Target, imidazole glycerol phosphate synthase subunit HisH from Picrophilus torridus: MIAIIDYGSGNLASVEKALHGVVTSDPYKIDMADKIVFPGAGSFSAAVSGIKNIRDIIIEKIRNGTPYLGICLGLEILFSESEEGPGTGLSFFNERLKRFKKGIHMGWNTVEFNDNIIFSGIKKGEYFYFVHRYYAPLGSYTCGKTFFNGYFTSFININNIYAVQFHPEKSGEPGLKLLRNFGELA
Starting design, a 70-residue minibinder: VTLDEFLENLDDDQLQRFADVVLAAAAARRNGTPYDPKGRLALERDIAARHGEQVARDAVIFFREEVRAQ

Predicted complex (target, then binder):
Amino acid sequence: MIAIIDYGSGNLASVEKALHGVVTSDPYKIDMADKIVFPGAGSFSAAVSGIKNIRDIIIEKIRNGTPYLGICLGLEILFSESEEGPGTGLSFFNERLKRFKKGIHMGWNTVEFNDNIIFSGIKKGEYFYFVHRYYAPLGSYTCGKTFFNGYFTSFININNIYAVQFHPEKSGEPGLKLLRNFGELA
Amino acid sequence: VTLDEFLENLDDDQLQRFADVVLAAAAARRNGTPYDPKGRLALERDIAARHGEQVARDAVIFFREEVRAQ
């Protein structure tokens, strides 16, 4: 069973359908999950507040090797801090998310990514849909990067942690393929 | 008002919803299927309530522009 984290924000139907997952905030279902997906919706500080009752179980599951996919906000929550506002994320990466100095990244863009199972059958140079104000700087966790007023981290894979800044669920067939790859191969 | 300035006015949930309604409208246009304006109209009302009528009018303009750009 794939648990799709419901932290009180956003429309999760497209992710739920693509993964055949269970949308839940129940710590018991999360503890029993074979994989965890943290979808994107809302702000960093709202997500930190919204997961306080399940934060420790999510951290424990990840530490025990449960595959994790972060989508947009779900990538951001892996970090310790954000320029968006107060609160401490899951802190798998001790880094601060930054705001783009100019503009908001909304639109189709590419990812320069290292080969990875979640990109199986997806061509290099494929377009994915981005909508975000904050970004992770390049760092040791970077497995894919995107250019929008500078390079930033758009794909992470460290052990069982996978995360993308774009929205696969909004990105057409390549995005759906990425979701299926996570569900079947991760 | 530029697209960037308009987008800066939106709350994060509204930004995601704006992207969703643009993509849905673009898909309907591409496929020749009827467009359902319900989500967009609800978003416009919510923008008006939180940020004022001028920002809601800007949303109408930028919605059309972004749909065409898809």

HisH is the glutaminase subunit of an enzyme in histidine biosynthesis. Everything reported here, structures and outcomes alike, was computed and has not been tested by experiment.

The site on the target combined a nonpolar strand surface (M106, W108, Y129, V131) with loops carrying G40, G42, S43, E84, R99, G103, I104, R133, F148 and H167, and with K170 on a helix. R99, R133 and K170 made it largely positive, with E84 as a negative exception.

The starting binder met this site mainly through its first two helices. On helix 1, L7 lay against I104 and M106, and E8 formed salt bridges with R99 and R133. L7 and L10, the latter in the loop that follows, also hydrogen bonded to R133 through their own backbones. On helix 2, L15, F18, A19 and L23 covered the nonpolar surface, Q16 hydrogen bonded to H167 and to the backbone of V131, and D20 paired with K170. From the far end of the binder, E66 touched M106 and Q70 hydrogen bonded to W108.

Each candidate below was built on the working design, the best found up to that point.

## Candidate 1: positions 4, 12 and 39

The changes were D to N at position 4, D to A at position 12 and G to D at position 39. D4 rested on the target's G103. D12 touched G42 and S43 and formed a salt bridge with R133, but also sat near the like charge of E84. G39 had no steady contact with the target.

The candidate outperformed the starting design in silico and became the working design. N4 kept G103 and added a side-chain hydrogen bond to the backbone of I104. A12 still touched G42 and S43 without the salt bridge, and L15 no longer touched R133. Removing the negative charge beside E84 may have offset the lost pairing with R133, although the three changes were not separated.

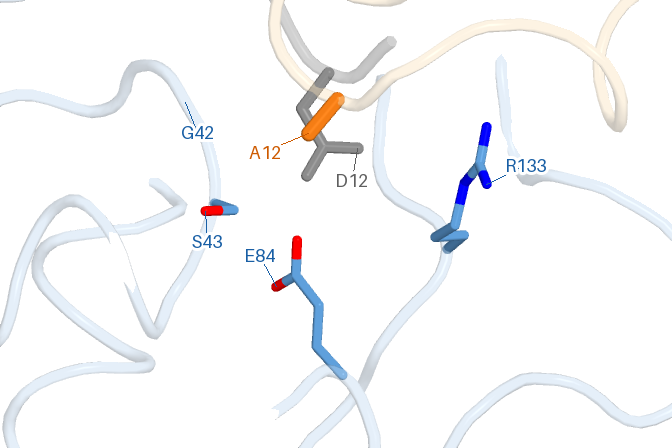
Close-up of D to A at position 12, with the old side chain in gray, the new one in orange and target residues G42, S43, E84 and R133 in blue. The close-ups each come from a single predicted structure, whose polar contacts are dashed; the text goes by what most predictions agree on, which may be fewer bonds.

## Candidate 2: positions 7, 8 and 15

Three side chains were reshaped: L to I at position 7, E to D at position 8 and L to I at position 15. L7 packed against I104 and M106 and hydrogen bonded to R133 through its backbone. E8 paired with R99 and touched I104, while L15 lay on I104 and V131.

The predicted effect was strongly negative, and the working design stood. I7 kept only I104, and I15 had little left beyond a marginal contact with V131. D8 paired with both R99 and R133 but lost I104, and the backbone bond from L10 to R133 also disappeared. The added charge pairing apparently did not compensate for the thinner nonpolar packing.

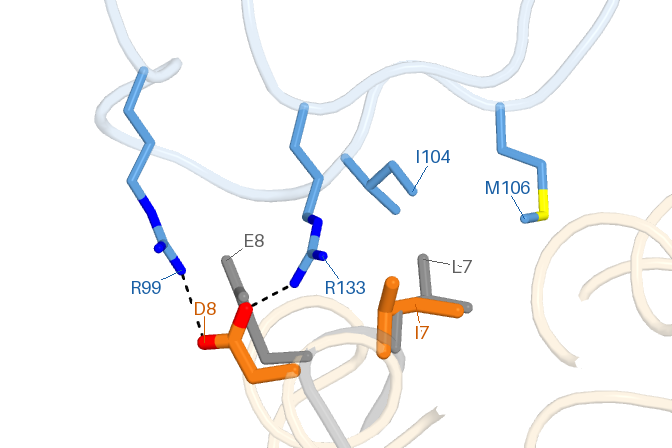
Close-up of E to D at position 8 and L to I at position 7, with the old binder laid onto the new pose and target residues R99, I104, M106 and R133 shown.

## Candidate 3: positions 8, 16 and 66

This candidate combined E to D at position 8, Q to K at position 16 and E to Q at position 66. E8 held R99 and touched I104, Q16 hydrogen bonded to H167 and the V131 backbone, and E66 rested on M106.

It was predicted to be strongly deleterious and was not carried forward. The binder could not be placed reliably on the target, so no new contacts can be described. One plausible factor is that K16 brought a positive charge to a region that already held K170.

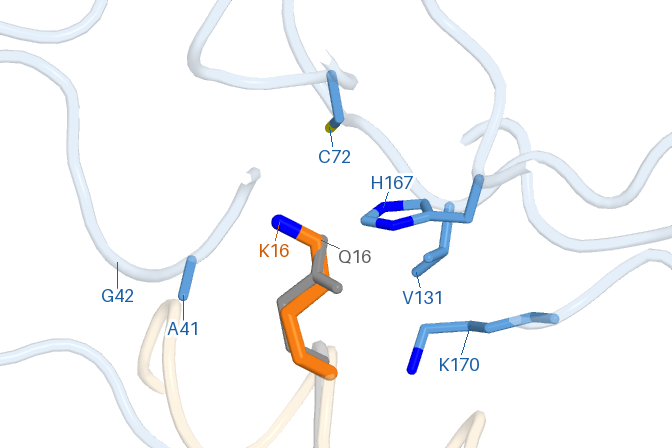
Close-up of Q to K at position 16, with target residues A41, G42, C72, V131, H167 and K170 shown.

## Candidate 4: positions 8, 12, 13 and 19

The changes were E to A at position 8, A to L at position 12, D to E at position 13 and A to G at position 19. E8 paired with R99 and touched I104; A12 sat on G42 and S43; D13 made only marginal contact with G42; and A19 lay against Y129 and V131.

The candidate underperformed in silico by a wide margin, leaving the working design unchanged. Its position on the target was too uncertain to interpret contact by contact. Losing the negative charge that faced R99 probably contributed, but the other changes could have mattered too.

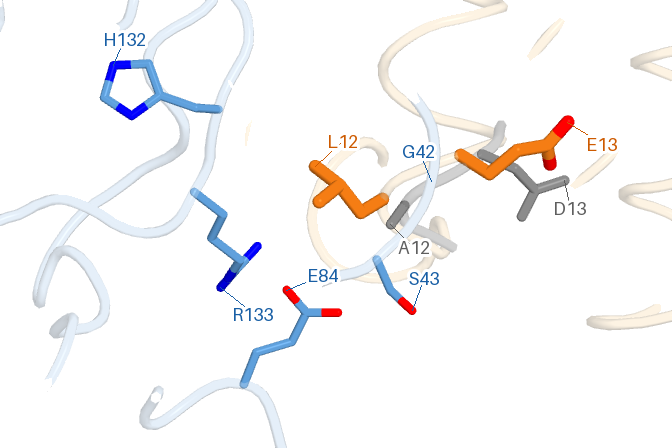
Close-up of A to L at position 12 and D to E at position 13, with target residues G42, S43, E84, H132 and R133 shown.

## Candidate 5: positions 4, 12 and 41

Two positions returned to their starting residues, N to D at position 4 and A to D at position 12, alongside L to D at position 41. N4 touched G103 and hydrogen bonded to the I104 backbone, A12 rested on G42 and S43, and L41 had no steady target contact.

The combination was predicted to be neutral, and the working design was kept. D4 held G103 but lost the hydrogen bond. D12 regained its salt bridge with R133 and its proximity to E84, while E8 and L15 also reached R133. D41 touched nothing steadily. Attraction to R133 and repulsion from E84 may have roughly cancelled.

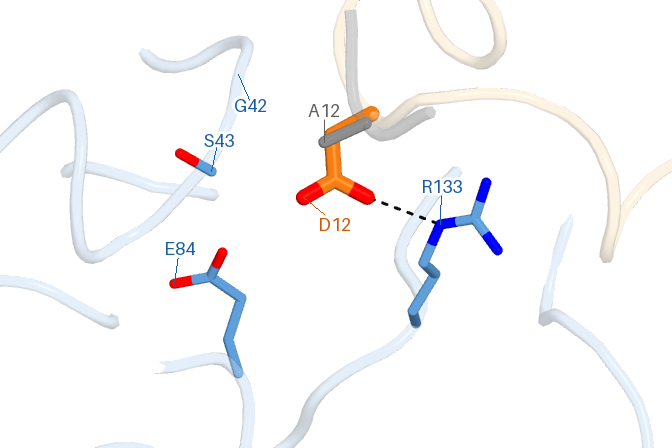
Close-up of A to D at position 12, with target residues G42, S43, E84 and R133 shown.

## Candidate 6: positions 4, 18, 19 and 20

Here the changes were N to M at position 4, F to Y at position 18, A to S at position 19 and D to E at position 20. N4 touched G103 and bonded to the I104 backbone, F18 lay on M106, A19 covered Y129 and V131, and D20 paired with K170.

The predicted effect was strongly negative, so none of the four was retained. Many contacts nevertheless survived. M4 touched G103 and I104, Y18 stayed on M106, and S19 kept its packing and gained a hydrogen bond to K170. E20 preserved the salt bridge and also reached N11, while Q16 gained a hydrogen bond to K170. L7 lost I104 and E66 lost M106, but these contacts do not fully explain so large a decline.

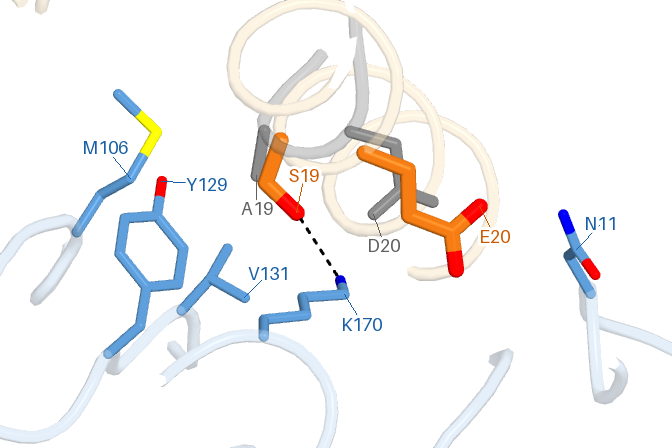
Close-up of A to S at position 19 and D to E at position 20, with target residues N11, M106, Y129, V131 and K170 shown.

## Candidate 7: positions 8, 10 and 15

The candidate carried E to Q at position 8, L to V at position 10 and L to F at position 15. E8 paired with R99 and touched I104, L10 hydrogen bonded to R133 through its backbone, and L15 packed on I104 and V131.

It was predicted to be strongly deleterious, and the working design remained in place. No dependable arrangement emerged from which to read new contacts. Phenylalanine may have been too large for the space L15 had filled, though the changes at 8 and 10 are equally open to suspicion.

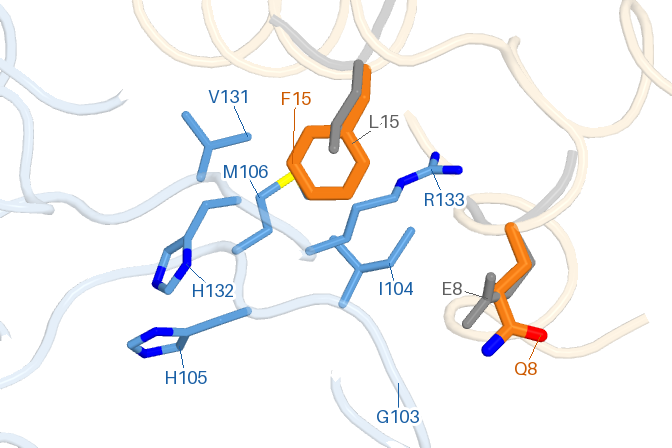
Close-up of L to F at position 15 and E to Q at position 8, with the variant laid onto the earlier design's pose and target residues G103, I104, H105, M106, V131, H132 and R133 shown.

## Candidate 8: positions 16, 20 and 23

Helix 2 received Q to I at position 16, D to Y at position 20 and L to I at position 23. Q16 hydrogen bonded to H167 and the V131 backbone, D20 paired with K170, and L23 lay against Y129 and K170.

The candidate plainly underperformed the working design in silico and was set aside. I16 packed on A41 and V131 without hydrogen bonds. Y20 touched N11, H167 and K170 and hydrogen bonded to H167 and E169, I23 kept only Y129, and A19 gained M106. Tyrosine's broader contacts may not have repaid the loss of a negative charge facing K170.

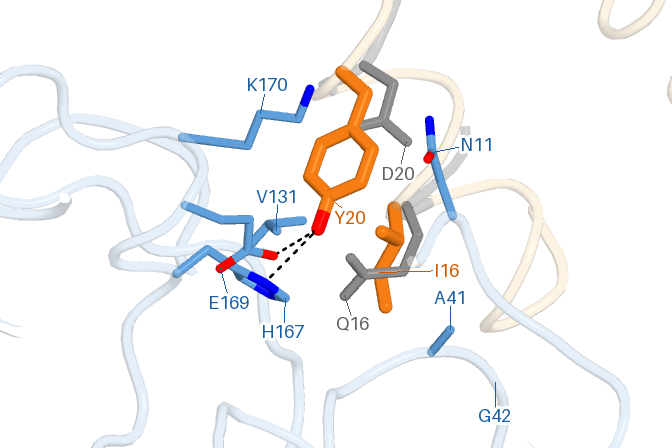
Close-up of Q to I at position 16 and D to Y at position 20, with target residues N11, A41, G42, V131, H167, E169 and K170 shown.

## Candidate 9: positions 7, 12, 19 and 66

The four changes were L to A at position 7, A to L at position 12, A to K at position 19 and E to L at position 66. L7 packed on I104 and M106 and used its backbone to bond R133. A12 touched G42 and S43, A19 covered Y129 and V131, and E66 rested on M106.

A large negative effect was predicted, and the working design did not change. The binder's placement was again unreliable, so its contacts cannot be compared. K19 put a long, charged side chain where a small nonpolar one had faced Y129 and V131, a likely but unisolated contributor.

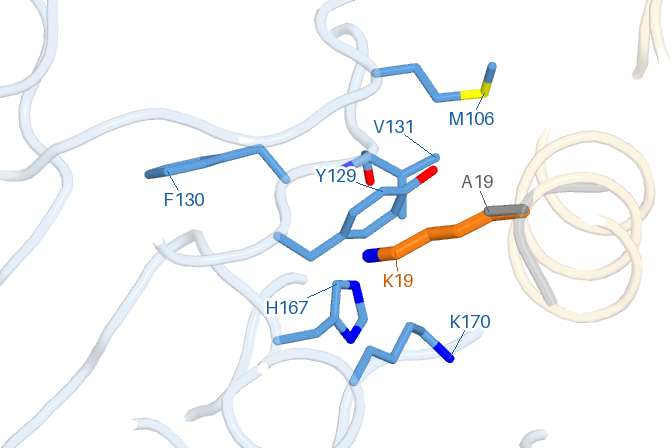
Close-up of A to K at position 19, with the variant laid onto the earlier design's pose and target residues M106, Y129, F130, V131, H167 and K170 shown.

## Candidate 10: positions 7, 12 and 16

The changes were L to H at position 7, A to Q at position 12 and Q to M at position 16. L7 covered I104 and M106 and bonded R133 through its backbone, A12 touched G42 and S43, and Q16 hydrogen bonded to H167 and the V131 backbone.

Together they were predicted to be strongly deleterious and were dropped. H7 kept all the listed contacts of L7. Q12 held G42 and hydrogen bonded to R133, while M16 packed on V131 and H167. Elsewhere, N4 lost its bond to I104, A19 lost V131 and E66 lost M106. Histidine's greater polarity may have suited the I104 and M106 surface less well than leucine.

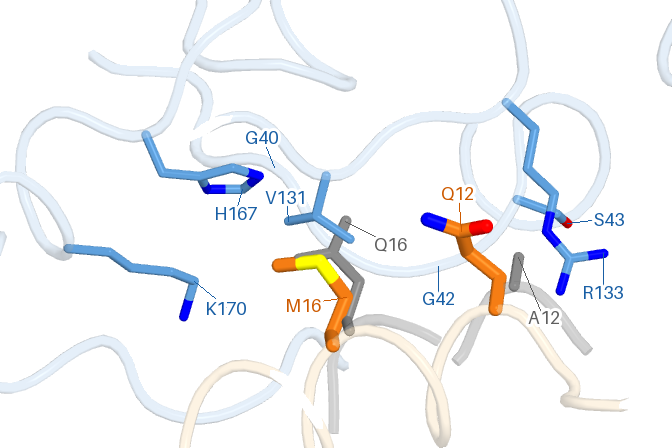
Close-up of Q to M at position 16 and A to Q at position 12, with target residues G40, G42, S43, V131, R133, H167 and K170 shown.

## Candidate 11: positions 7, 16 and 18

This candidate joined L to R at position 7, Q to M at position 16 and F to Y at position 18. L7 packed on I104 and M106 with a backbone bond to R133, Q16 hydrogen bonded to H167 and the V131 backbone, and F18 lay on M106.

The predicted effect was plainly negative, and the working design was retained. R7 kept only M106. M16 packed on V131 and H167, and Y18 stayed on M106, but N4 lost both its contacts and E66 lost M106. A positive side chain at position 7 was probably unwelcome near R133.

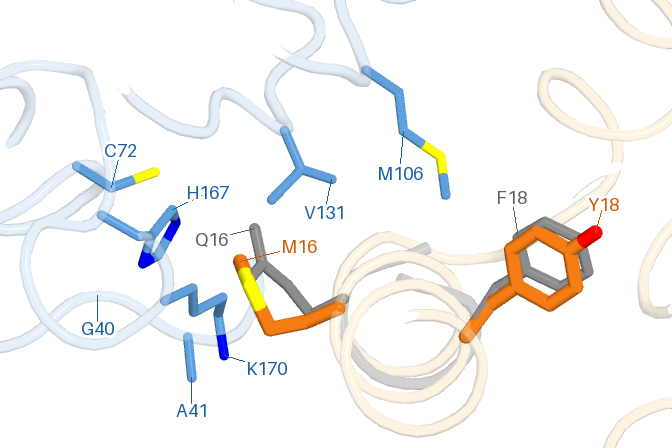
Close-up of Q to M at position 16 and F to Y at position 18, with target residues G40, A41, C72, M106, V131, H167 and K170 shown.

## Candidate 12: positions 7, 10, 13 and 16

The changes were L to G at position 7, L to R at position 10, D to V at position 13 and Q to L at position 16. L7 packed on I104 and M106, and both L7 and L10 made backbone bonds to R133. D13 only grazed G42, while Q16 hydrogen bonded to H167 and the V131 backbone.

The candidate fell far short of the working design in silico. Without a trustworthy placement, its new contacts remain unknown. Glycine at position 7 left no side chain to cover I104 and M106, which probably weakened the predicted interface.

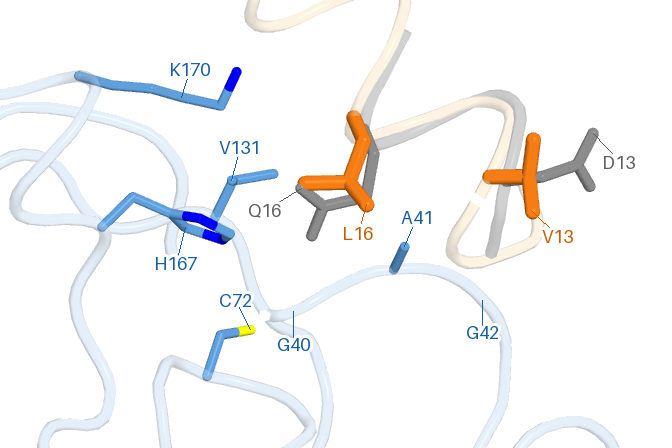
Close-up of Q to L at position 16 and D to V at position 13, with target residues G40, A41, G42, C72, V131, H167 and K170 shown.

## Candidate 13: positions 4, 16, 59 and 62

N to Q at position 4 and Q to M at position 16 were combined with A to M at position 59 and F to M at position 62. N4 touched G103 and bonded to the I104 backbone, and Q16 hydrogen bonded to H167 and the V131 backbone. A59 and F62, both on helix 4, had no steady target contact.

The set was predicted to be beneficial, and all four changes entered the working design. Q4 reproduced the contacts of N4. M16 exchanged hydrogen bonds for packing on V131 and H167, while M59 and M62 still touched nothing steadily. Methionine's nonpolar side chain may suit V131, but the gain cannot be assigned to it alone.

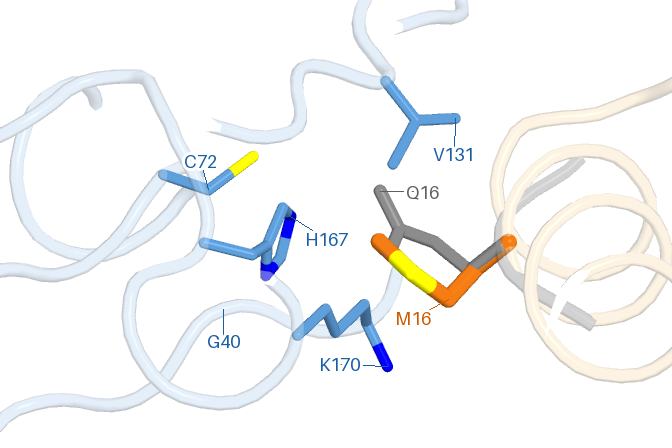
Close-up of Q to M at position 16, with target residues G40, C72, V131, H167 and K170 shown.

## Candidate 14: positions 15, 16 and 19

The changes were L to V at position 15, M to I at position 16 and A to V at position 19. L15 packed on I104 and V131, M16 on V131 and H167, and A19 on Y129 and V131.

The predicted effect was strongly negative, so the working design was left as it was. V15 made only faint contact with I104 and V131, and I16 lost H167. V19 kept its neighbors and added M106. The shorter side chain at position 15 probably left the nonpolar surface less well covered.

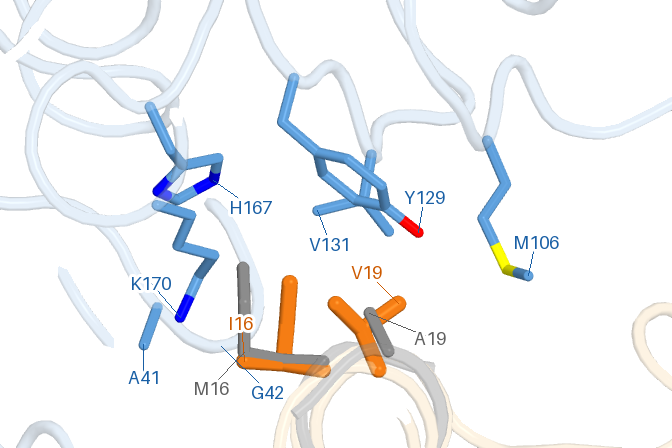
Close-up of A to V at position 19 and M to I at position 16, with target residues A41, G42, M106, Y129, V131, H167 and K170 shown.

## Candidate 15: positions 15, 18 and 20

L to S at position 15, F to I at position 18 and D to W at position 20 were introduced together. L15 lay on I104 and V131, F18 on M106, and D20 paired with K170.

This was predicted to be a strongly deleterious combination, and it was discarded. The predicted placement was too uncertain to support a contact comparison. Serine is smaller and more polar than leucine, so it was probably a poor substitute beside I104 and V131.

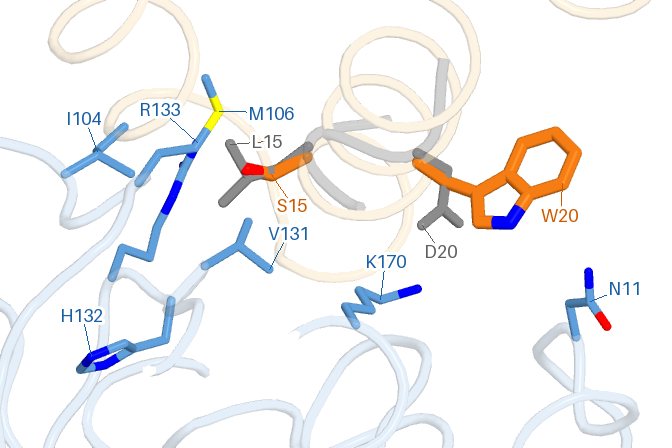
Close-up of L to S at position 15 and D to W at position 20, with the variant laid onto the earlier design's pose and target residues N11, I104, M106, V131, H132, R133 and K170 shown.

## Candidate 16: positions 4, 12, 46 and 60

The changes were Q to N at position 4, A to D at position 12, D to E at position 46 and V to N at position 60. Q4 touched G103 and bonded to the I104 backbone, and A12 now rested on S43 alone. D46 and V60 had no steady target contact.

The candidate underperformed in silico, plainly rather than drastically, and the working design stayed. N4 matched the contacts of Q4. D12 touched G42 and S43 and recovered the salt bridge with R133, again close to E84, while E46 and N60 remained without steady contacts. Repulsion from E84 may have undercut the salt bridge, but the other changes could also have contributed.

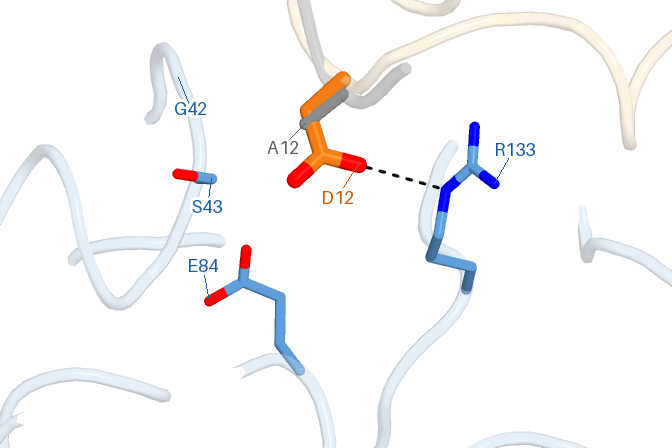
Close-up of A to D at position 12, with target residues G42, S43, E84 and R133 shown.

## Candidate 17: positions 4, 7 and 12

Three larger side chains were introduced: Q to Y at position 4, L to F at position 7 and A to M at position 12. Q4 touched G103 and bonded to the I104 backbone, L7 packed on I104 and M106 with a backbone bond to R133, and A12 sat on S43.

The predicted effect was strongly negative, and the changes were not adopted. Y4 kept G103 but lost the hydrogen bond, F7 preserved every listed contact of L7, and M12 moved from S43 to G42. Crowding from the added bulk is possible, but the contacts do not establish it.

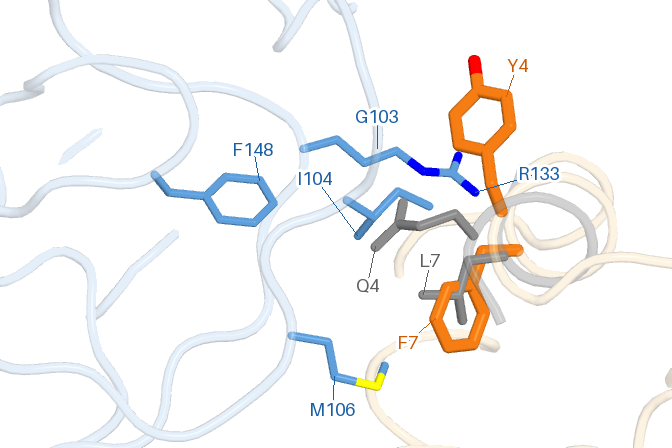
Close-up of L to F at position 7 and Q to Y at position 4, with target residues G103, I104, M106, R133 and F148 shown.

## Overall result

The best design overall was the one established by candidate 13. It differed from the start by Q4, A12, M16, D39, M59 and M62, and it outperformed the start in silico by a wide margin, with a confidently predicted interface.

Final design: VTLQEFLENLDADQLMRFADVVLAAAAARRNGTPYDPKDRLALERDIAARHGEQVARDMVIMFREEVRAQ

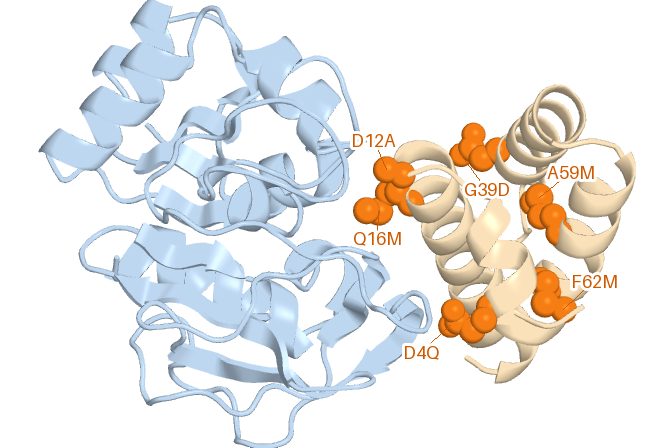
The whole final complex, with the target in pale blue, the binder in pale orange and the side chains that differ from the start as orange spheres.

## What this target wants from a binder

The predictions favor a nonpolar core on the first two binder helices, bordered by negative charge. Leucine at positions 7 and 15 covered I104, with M106 and V131 on either side. Every replacement tried at these positions belonged to an underperforming candidate, whether smaller, larger or more polar. F18 against M106, A19 against Y129 and V131, and L23 against Y129 and K170 also went unimproved. Because changes were always tested in groups, these are reasons to keep the residues, not proof that each is essential.

Charge should complement the target. E8 facing R99 and D20 facing K170 were both retained, and even swaps between aspartate and glutamate appeared only in candidates that did worse. Added positive charge near R133 or K170 is best avoided. L10 should probably stay as well, since its backbone bonded R133 and neither replacement came through in a successful candidate.

Position 4 favored a polar side chain able to hold G103 and bond to the I104 backbone, as asparagine and glutamine did. That bond was not clearly decisive, because aspartate lacked it in a neutral combination. At position 12, small alanine was the safest choice. Aspartate gained R133 but approached E84, with neutral to negative results when reintroduced, and larger residues appeared only in poor candidates.

Position 16 accepted methionine in the best design, although methionine also occurred in two weaker combinations. Isoleucine, leucine and lysine never appeared in a successful one. Finally, D39, M59 and M62 made no steady target contact, so any benefit from them remains unexplained by the interface.